The target is a bacterial group II truncated hemoglobin: MSEATASTPQSLYDLLGGEPEATNQIRDIVEAFYDVMDSDENAKTIRLMHPKDLTSSREKLFMFLTGWTGGPQLYIERYGHPFLRRRHLPFKIGEEERDQWIYCMTKGMLHLKMEEAKIKALLNALYPIADFMRNQ

The starting design is an 81-residue minibinder: GRYEQEQTIVDLQIELFEEIVAEYRAKGASREEIRRALLAQLEEFFRKLNRTPYGKMVSPENRRRMRRRLERAIRRLLRKL

Modelled complex:
Amino acid sequence: MSEATASTPQSLYDLLGGEPEATNQIRDIVEAFYDVMDSDENAKTIRLMHPKDLTSSREKLFMFLTGWTGGPQLYIERYGHPFLRRRHLPFKIGEEERDQWIYCMTKGMLHLKMEEAKIKALLNALYPIADFMRNQ
Amino acid sequence: GRYEQEQTIVDLQIELFEEIVAEYRAKGASREEIRRALLAQLEEFFRKLNRTPYGKMVSPENRRRMRRRLERAIRRLLRKL
Repeated sequence: MSEATASTPQSLYDLLGGEPEATNQIRDIVEAFYDVMDSDENAKTIRLMHPKDLTSSREKLFMFLTGWTGGPQLYIERYGHPFLRRRHLPFKIGEEERDQWIYCMTKGMLHLKMEEAKIKALLNALYPIADFMRNQ
Repeated sequence: GRYEQEQTIVDLQIELFEEIVAEYRAKGASREEIRRALLAQLEEFFRKLNRTPYGKMVSPENRRRMRRRLERAIRRLLRKL
């Protein structure tokens, strides 16, 4: 970990380039993520858990990830506390759903041709969140 | 910074504690049964966390902070019974 020295990024948002580059990258990631979910047969299970129109889902995830990475707290300012598990209580989220969610993130970031180090850093941080969302 | 990820994971676990309390109350469980279930889930939280690449990088100091926050949440939930 080259870090831990003053030369390493202080946050995932800084790793992505800080404002405004990180915000633009997060929007690109979210758009690619949902494009994969909307079109890829390997994501069919989690796609069916979402409404036909993904516009709201795209907006909410963008706002959440921007704050979660260390950028502006867009989600909290608009909606308050995310209550991620409570919002997903009606859905059965098991290992398959976790894996498809991570799959869509991975394929989306690869489609964007993001640097491997950035993809790994984001996936390492996202996986526990996806896993702790499981209720199965 | 990096504590946003920690805050998110802790918040998810607190939501799980709330789910456990609601489930056990619906079954008529005693306060002590609920306490034992929450403490068992607290240990399960760290076991699961330690199996992830993120969790393996959490410092002992940050791990102690997460535990203190989760223990406070448990105490708060038990007082509301």

The site combines hydrophobic target residues, including Trp68, Leu84, Pro128, Ile129 and Phe132, with a positively charged stretch at Arg85 and Arg86. The binder meets it mainly through helix 1, with smaller contributions from helices 2 and 3. All structures and binding effects here are computed and would need experiments to confirm them. Each step alters the best design so far, called the parent, and is compared with it.

## Step 1: Q5H/E15D

Problem: In binder helix 1, Gln5 touches target Leu12 and Trp68 and hydrogen-bonds to the latter's backbone. Binder Glu15 lies against target Phe83 and Arg85 and hydrogen-bonds to the backbone of Leu84, Arg85 and Arg86. What is the net effect of Q5H/E15D on binding?

Solution: A large predicted loss, with no reliable bound structure. Aspartate may be too short to reach the target backbone, and histidine may not reproduce glutamine's hydrogen bond, but the two effects cannot be separated.

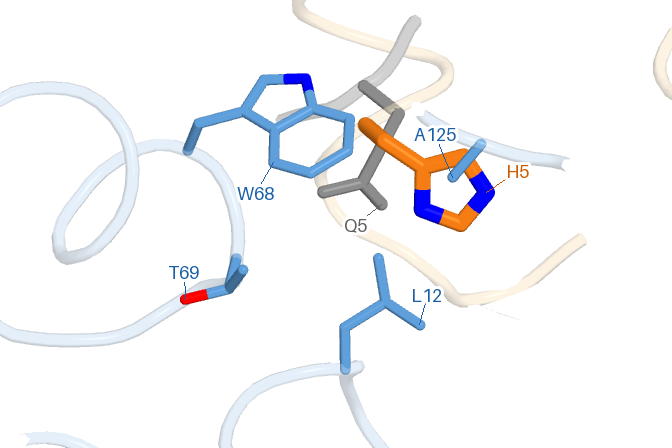
Q5H beside target Leu12 and Trp68, with the old side chain gray, the new one orange and target residues blue. These views use one predicted model apiece and draw its polar contacts as dashes; the text counts only contacts that most of the models share.

## Step 2: F45Y

Problem: Phe45, in binder helix 2, rests against target Phe132. State how F45Y alters the interaction.

Solution: The predicted interaction is diminished, and the binder's placement becomes uncertain. Tyrosine adds only a hydroxyl, which may be costly to bury at a hydrophobic contact without a hydrogen-bond partner.

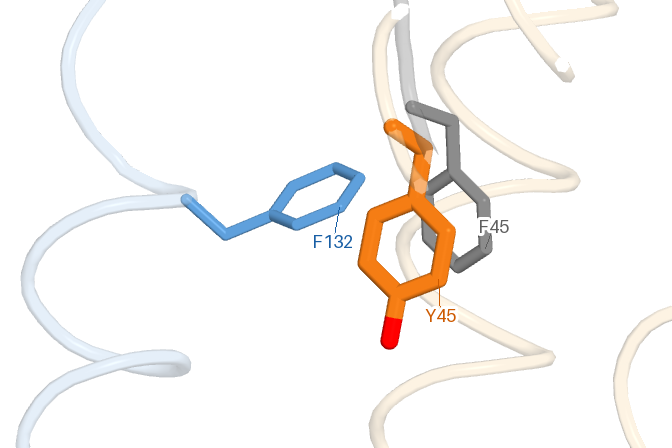
F45Y beside target Phe132.

## Step 3: I9P/P53G

Problem: Ile9, in binder helix 1, contacts target Pro128 and Phe132, while Pro53, in binder helix 3, grazes target Asn124. Estimate whether I9P/P53G improves, impairs or maintains binding.

Solution: It is expected to impair binding severely, and no dependable complex emerges. Proline lacks the backbone NH that a helix needs and may distort helix 1, though glycine's flexibility could also loosen helix 3.

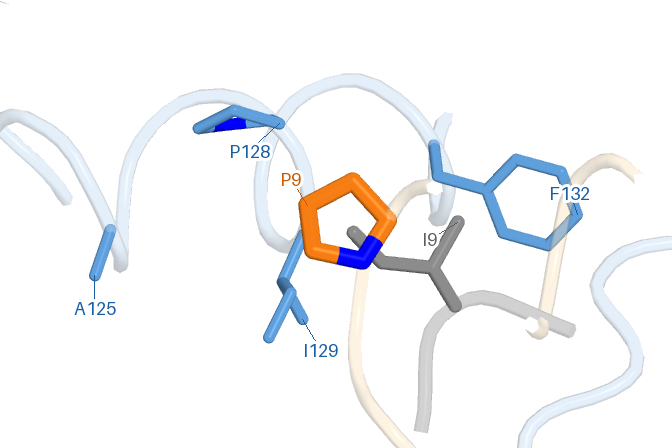
I9P with target Pro128, Ile129 and Phe132.

## Step 4: E15Y

Problem: Binder Glu15 reaches from helix 1 to hydrogen-bond with the target backbone from Leu84 to Arg86. What is the binding outcome of E15Y?

Solution: A large predicted reduction, leaving the new contacts uncertain. A compact carboxylate can accept hydrogen bonds from neighboring backbone NH groups, an arrangement that bulky, neutral tyrosine probably cannot match.

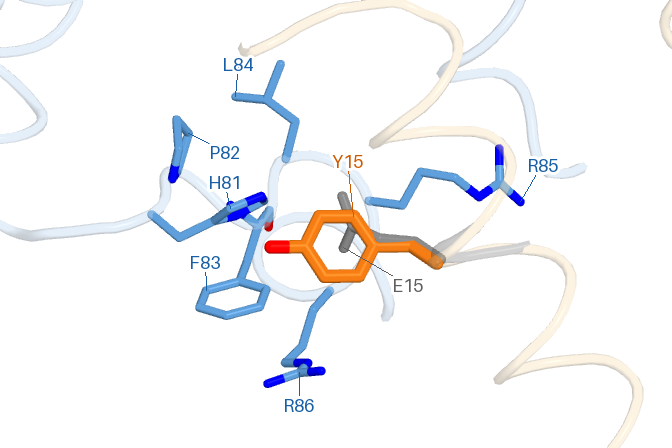
E15Y laid onto the parent's pose, near target Phe83, Leu84, Arg85 and Arg86.

## Step 5: I9S

Problem: Binder Ile9 presents a branched hydrocarbon side chain to target Pro128 and Phe132. What is the net effect of I9S on binding?

Solution: A predicted net loss, without a well-defined binding position. Small, polar serine probably covers this hydrophobic patch poorly.

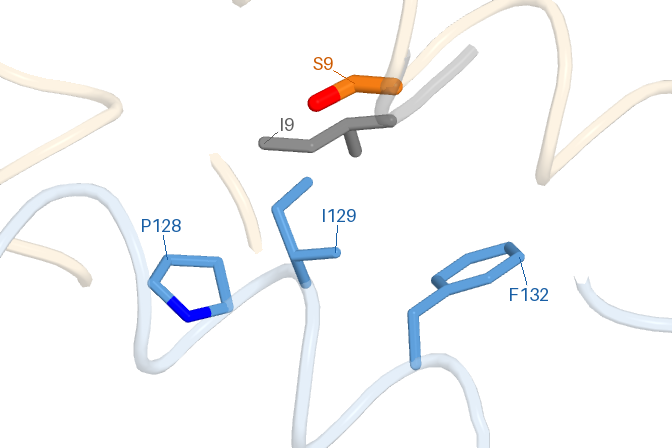
I9S near target Pro128, Ile129 and Phe132.

## Step 6: E19L

Problem: Glu19, in binder helix 1, forms a salt bridge with target Arg85 and touches target Leu89. State how E19L alters the interaction.

Solution: The modelled interaction is greatly diminished, and the binder cannot be placed reliably. Leucine cannot pair with arginine's charge, and any hydrophobic contact it offers apparently fails to compensate.

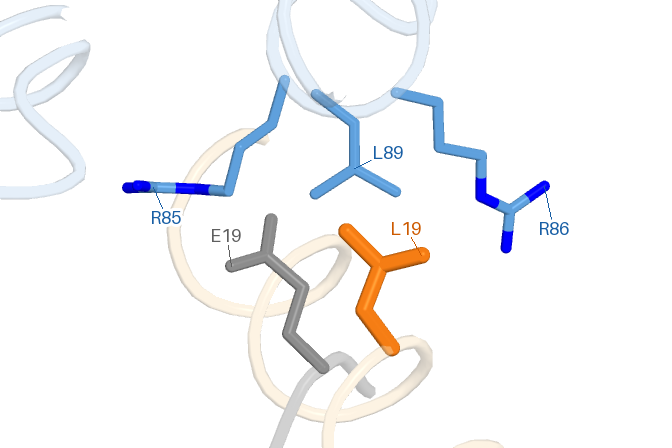
E19L with target Arg85, Arg86 and Leu89.

## Step 7: E19D/F45Q

Problem: Binder Glu19 pairs with target Arg85, and binder Phe45 meets target Phe132. Estimate whether E19D/F45Q improves, impairs or maintains binding.

Solution: It is predicted to impair binding sharply, with no trustworthy bound arrangement. Aspartate keeps the charge but shortens its reach, while glutamine replaces an aromatic ring with a polar amide. Either or both could be responsible. The starting design is still the parent.

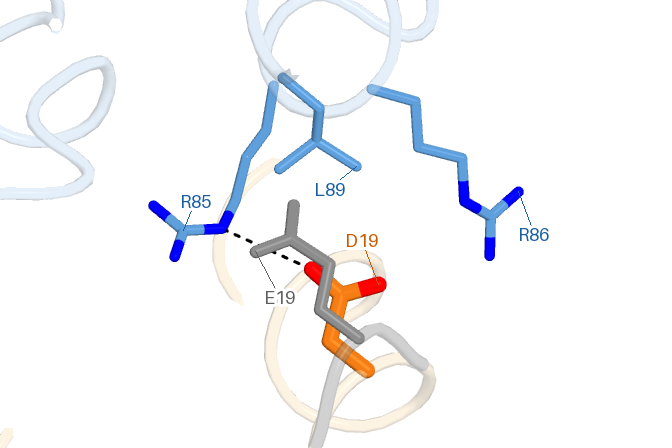
E19D near target Arg85, Arg86 and Leu89.

## Step 8: I9L

Problem: Binder Ile9 sits against target Pro128 and Phe132, and leucine is its isomer. What is the binding outcome of I9L?

Solution: A large predicted improvement, and this variant becomes the parent. Leu9 keeps both contacts and adds target Ile129. Binder Leu12 trades target Arg85 for Met133, while binder Gln13 and Tyr54 gain target Phe132 and Ala125, respectively. Leucine branches farther from the backbone and favors helices more than isoleucine does, which may let helix 1 settle better against the hydrophobic surface.

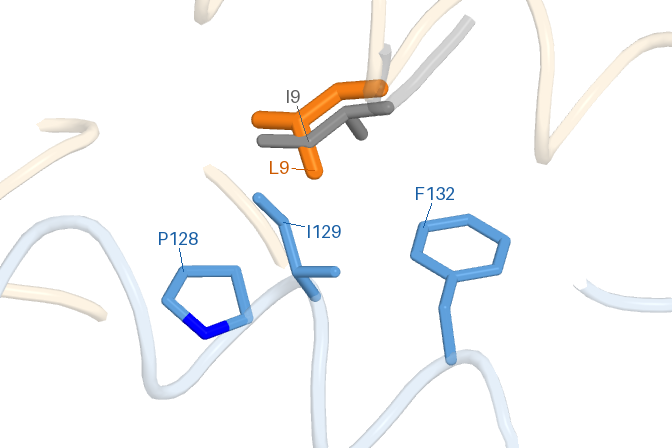
I9L beside target Pro128, Ile129 and Phe132.

## Step 9: L16R

Problem: Leu16, in binder helix 1, only brushes target Arg85 and Phe132 in this parent. What is the net effect of L16R on binding?

Solution: Essentially no net effect is predicted, so the parent keeps Leu16. Arg16 lies against target Arg85, bringing like charges close. Binder Leu12, Lys48 and Thr52 gain contacts with target Arg85, Phe132 and Pro128, respectively, while binder Gln13 loses target Phe132. The added packing may offset the repulsion.

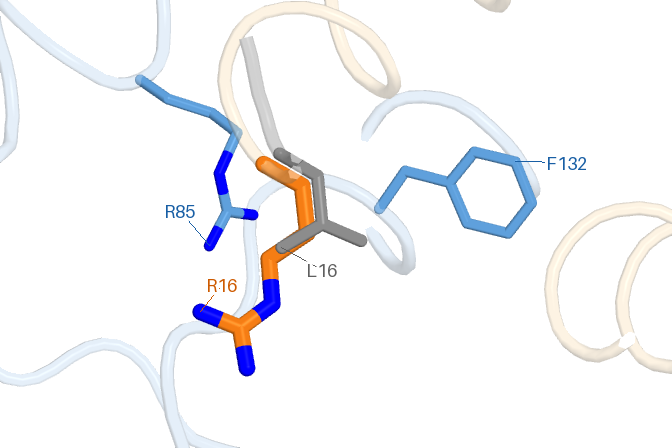
L16R with target Arg85 and Phe132.

## Step 10: L12H

Problem: Leu12, in binder helix 1, nestles among target Leu84, Ile129, Phe132 and Met133. State how L12H alters the interaction.

Solution: The computed interaction is greatly diminished, and the bound structure is uncertain. Histidine's polar ring probably finds no good hydrogen-bond partner among these nonpolar side chains.

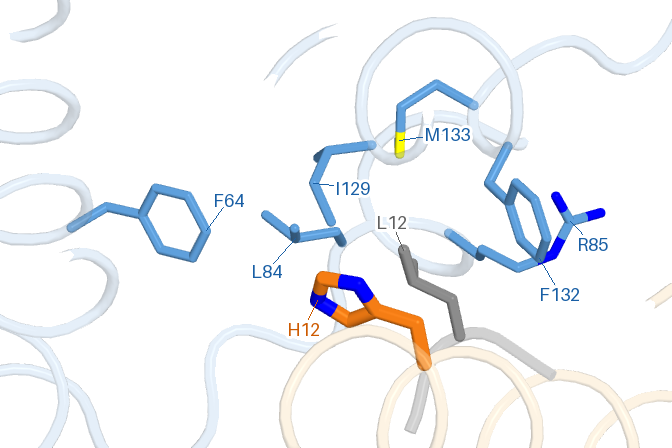
L12H among target Leu84, Ile129, Phe132 and Met133.

## Step 11: L12F

Problem: Binder Leu12 occupies that same hydrophobic pocket, between target Leu84 and Phe132. Estimate whether L12F improves, impairs or maintains binding.

Solution: It is expected to impair binding greatly, with no convincing placement on the target. Phenylalanine is hydrophobic too, but larger and flatter than leucine, which suggests that the pocket selects for size and shape as well.

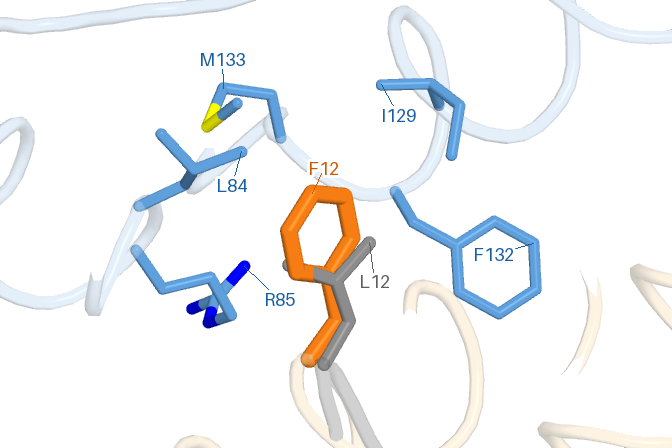
L12F among target Leu84, Ile129, Phe132 and Met133.

## Step 12: E4D/L12P

Problem: Glu4, early in binder helix 1, touches target Trp68 and Gly70, while binder Leu12 contacts target Leu84, Ile129, Phe132 and Met133. What is the binding outcome of E4D/L12P?

Solution: A large predicted reduction, and the binder shifts. Asp4 only skims target Trp68, and Pro12 retains just target Met133. Binder Gln5 and Glu15 lose their hydrogen bonds to the backbone of target Trp68 and Leu84, respectively, and binder Gln13 leaves target Phe132. Binder Tyr3 gains target Phe64, Gln73 and Ile76. Proline plausibly bends the helix and underfills the pocket, although E4D may contribute.

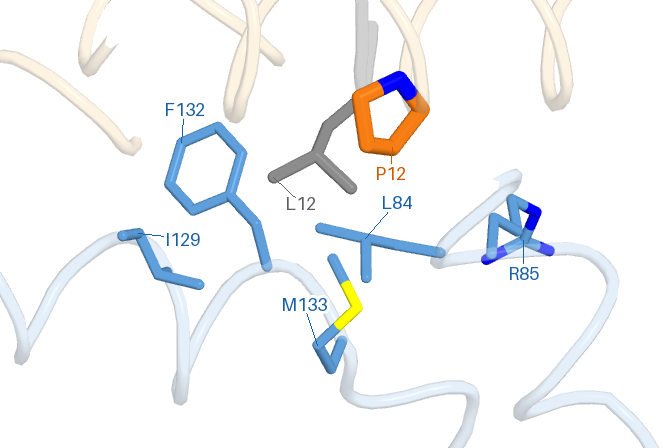
L12P with target Leu84, Ile129, Phe132 and Met133.

## Step 13: Q41S/T52S

Problem: Neither Gln41, in binder helix 2, nor Thr52, in a binder loop, makes lasting contact with the target. What is the net effect of Q41S/T52S on binding?

Solution: A predicted net gain, and both substitutions join I9L in the parent. Neither serine touches the target consistently, so the contacts do not explain the gain, and neither substitution can be credited alone.

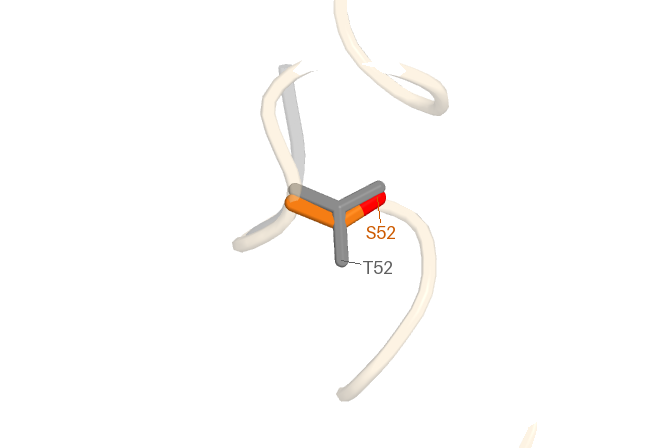
T52S, with no target residue close enough to draw.

## Step 14: L9Y/L16D

Problem: In this parent, binder Leu9 rests on target Pro128 and Phe132, and binder Leu16 on target Arg85. State how L9Y/L16D alters the interaction.

Solution: The predicted interaction is strongly diminished, with no clear binding position. Tyrosine may be too bulky for the space that leucine fills. Aspartate could attract target Arg85, but it is short and a poor helix former. Their separate effects remain unknown.

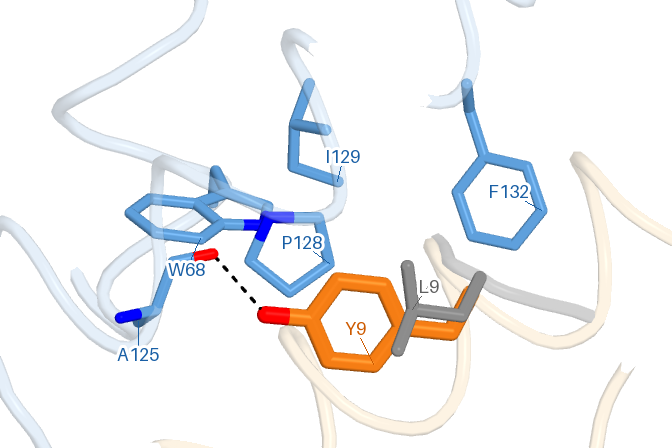
L9Y near target Trp68, Pro128, Ile129 and Phe132.

## Step 15: R2L

Problem: Arg2, in the binder's N-terminal loop, makes only glancing contact with target Gln10. Estimate whether R2L improves, impairs or maintains binding.

Solution: It is predicted to improve binding and is carried into the parent. Leu2 has no persistent target contact. Binder Tyr3 now meets target Pro9, and binder Glu4 exchanges its contact with target Gly70 for a hydrogen bond to Gln73. Binder Pro53 loses target Asn124. The benefit may be indirect, arising from a repositioned N-terminus.

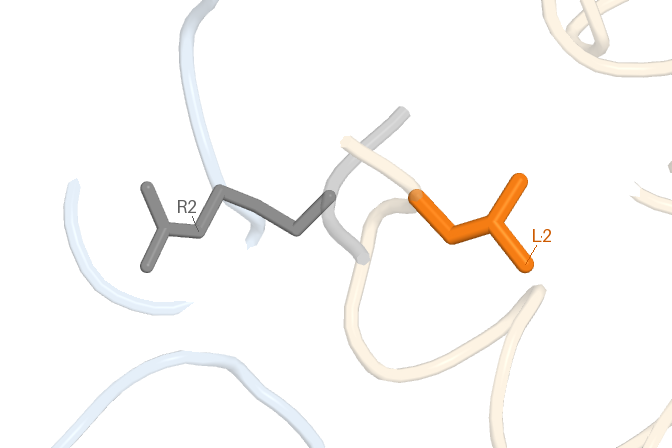
R2L with the old binder laid onto the new pose and no target residue near enough to draw.

## Step 16: Y3E/L12F

Problem: Tyr3, in the same binder loop, leans on target Pro9, while binder Leu12 sits among target Leu84, Ile129, Phe132 and Met133. What is the binding outcome of Y3E/L12F?

Solution: A large predicted reduction, with no reliable complex, so the parent stands. L12F alone has a similar outcome in step 11 and may suffice to explain this one. Glutamate also removes the ring that meets target Pro9, but its effect is not isolated.

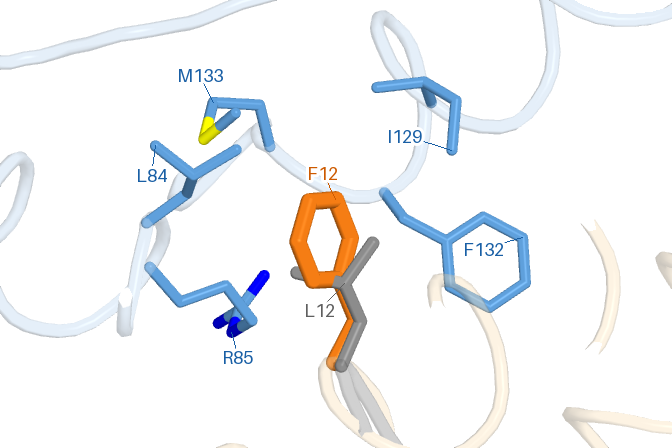
L12F beside target Leu84, Ile129, Phe132 and Met133.

## The resulting design

The best design overall is the R2L/I9L/Q41S/T52S variant from step 15, predicted to bind far better than the start: GLYEQEQTLVDLQIELFEEIVAEYRAKGASREEIRRALLASLEEFFRKLNRSPYGKMVSPENRRRMRRRLERAIRRLLRKL

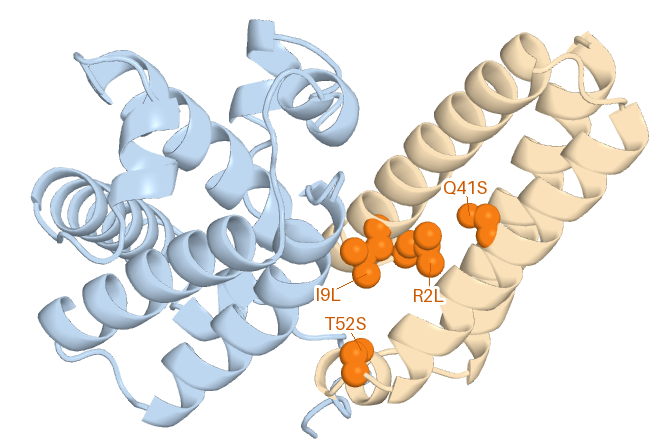
The whole final complex, with the target pale blue, the binder pale orange and side chains that differ from the start as orange spheres.

## What this target wants

The predictions favor an unbroken binder helix 1 with well-fitted aliphatic side chains. Leucine is the best residue tried at binder position 9, against target Pro128 and Phe132, and at position 12, among target Leu84, Ile129, Phe132 and Met133. Binder Phe45 adds a nonpolar ring beside target Phe132.

They also favor glutamate at binder position 15, for the target backbone from Leu84 to Arg86, and at position 19, for a salt bridge with target Arg85. Binder Glu4, Gln5 and Thr8 cover target Trp68, though none is tested alone. Binder position 16 accepts leucine or arginine, and Leu2 and the Ser41/Ser52 pair are favored without lasting target contacts.

The predictions argue against serine at binder position 9, rings at 12, tyrosine at 15 or 45, and leucine at 19. Prolines in helix 1 and glutamates shortened to aspartate also appear unfavorable, although that evidence comes only from paired substitutions.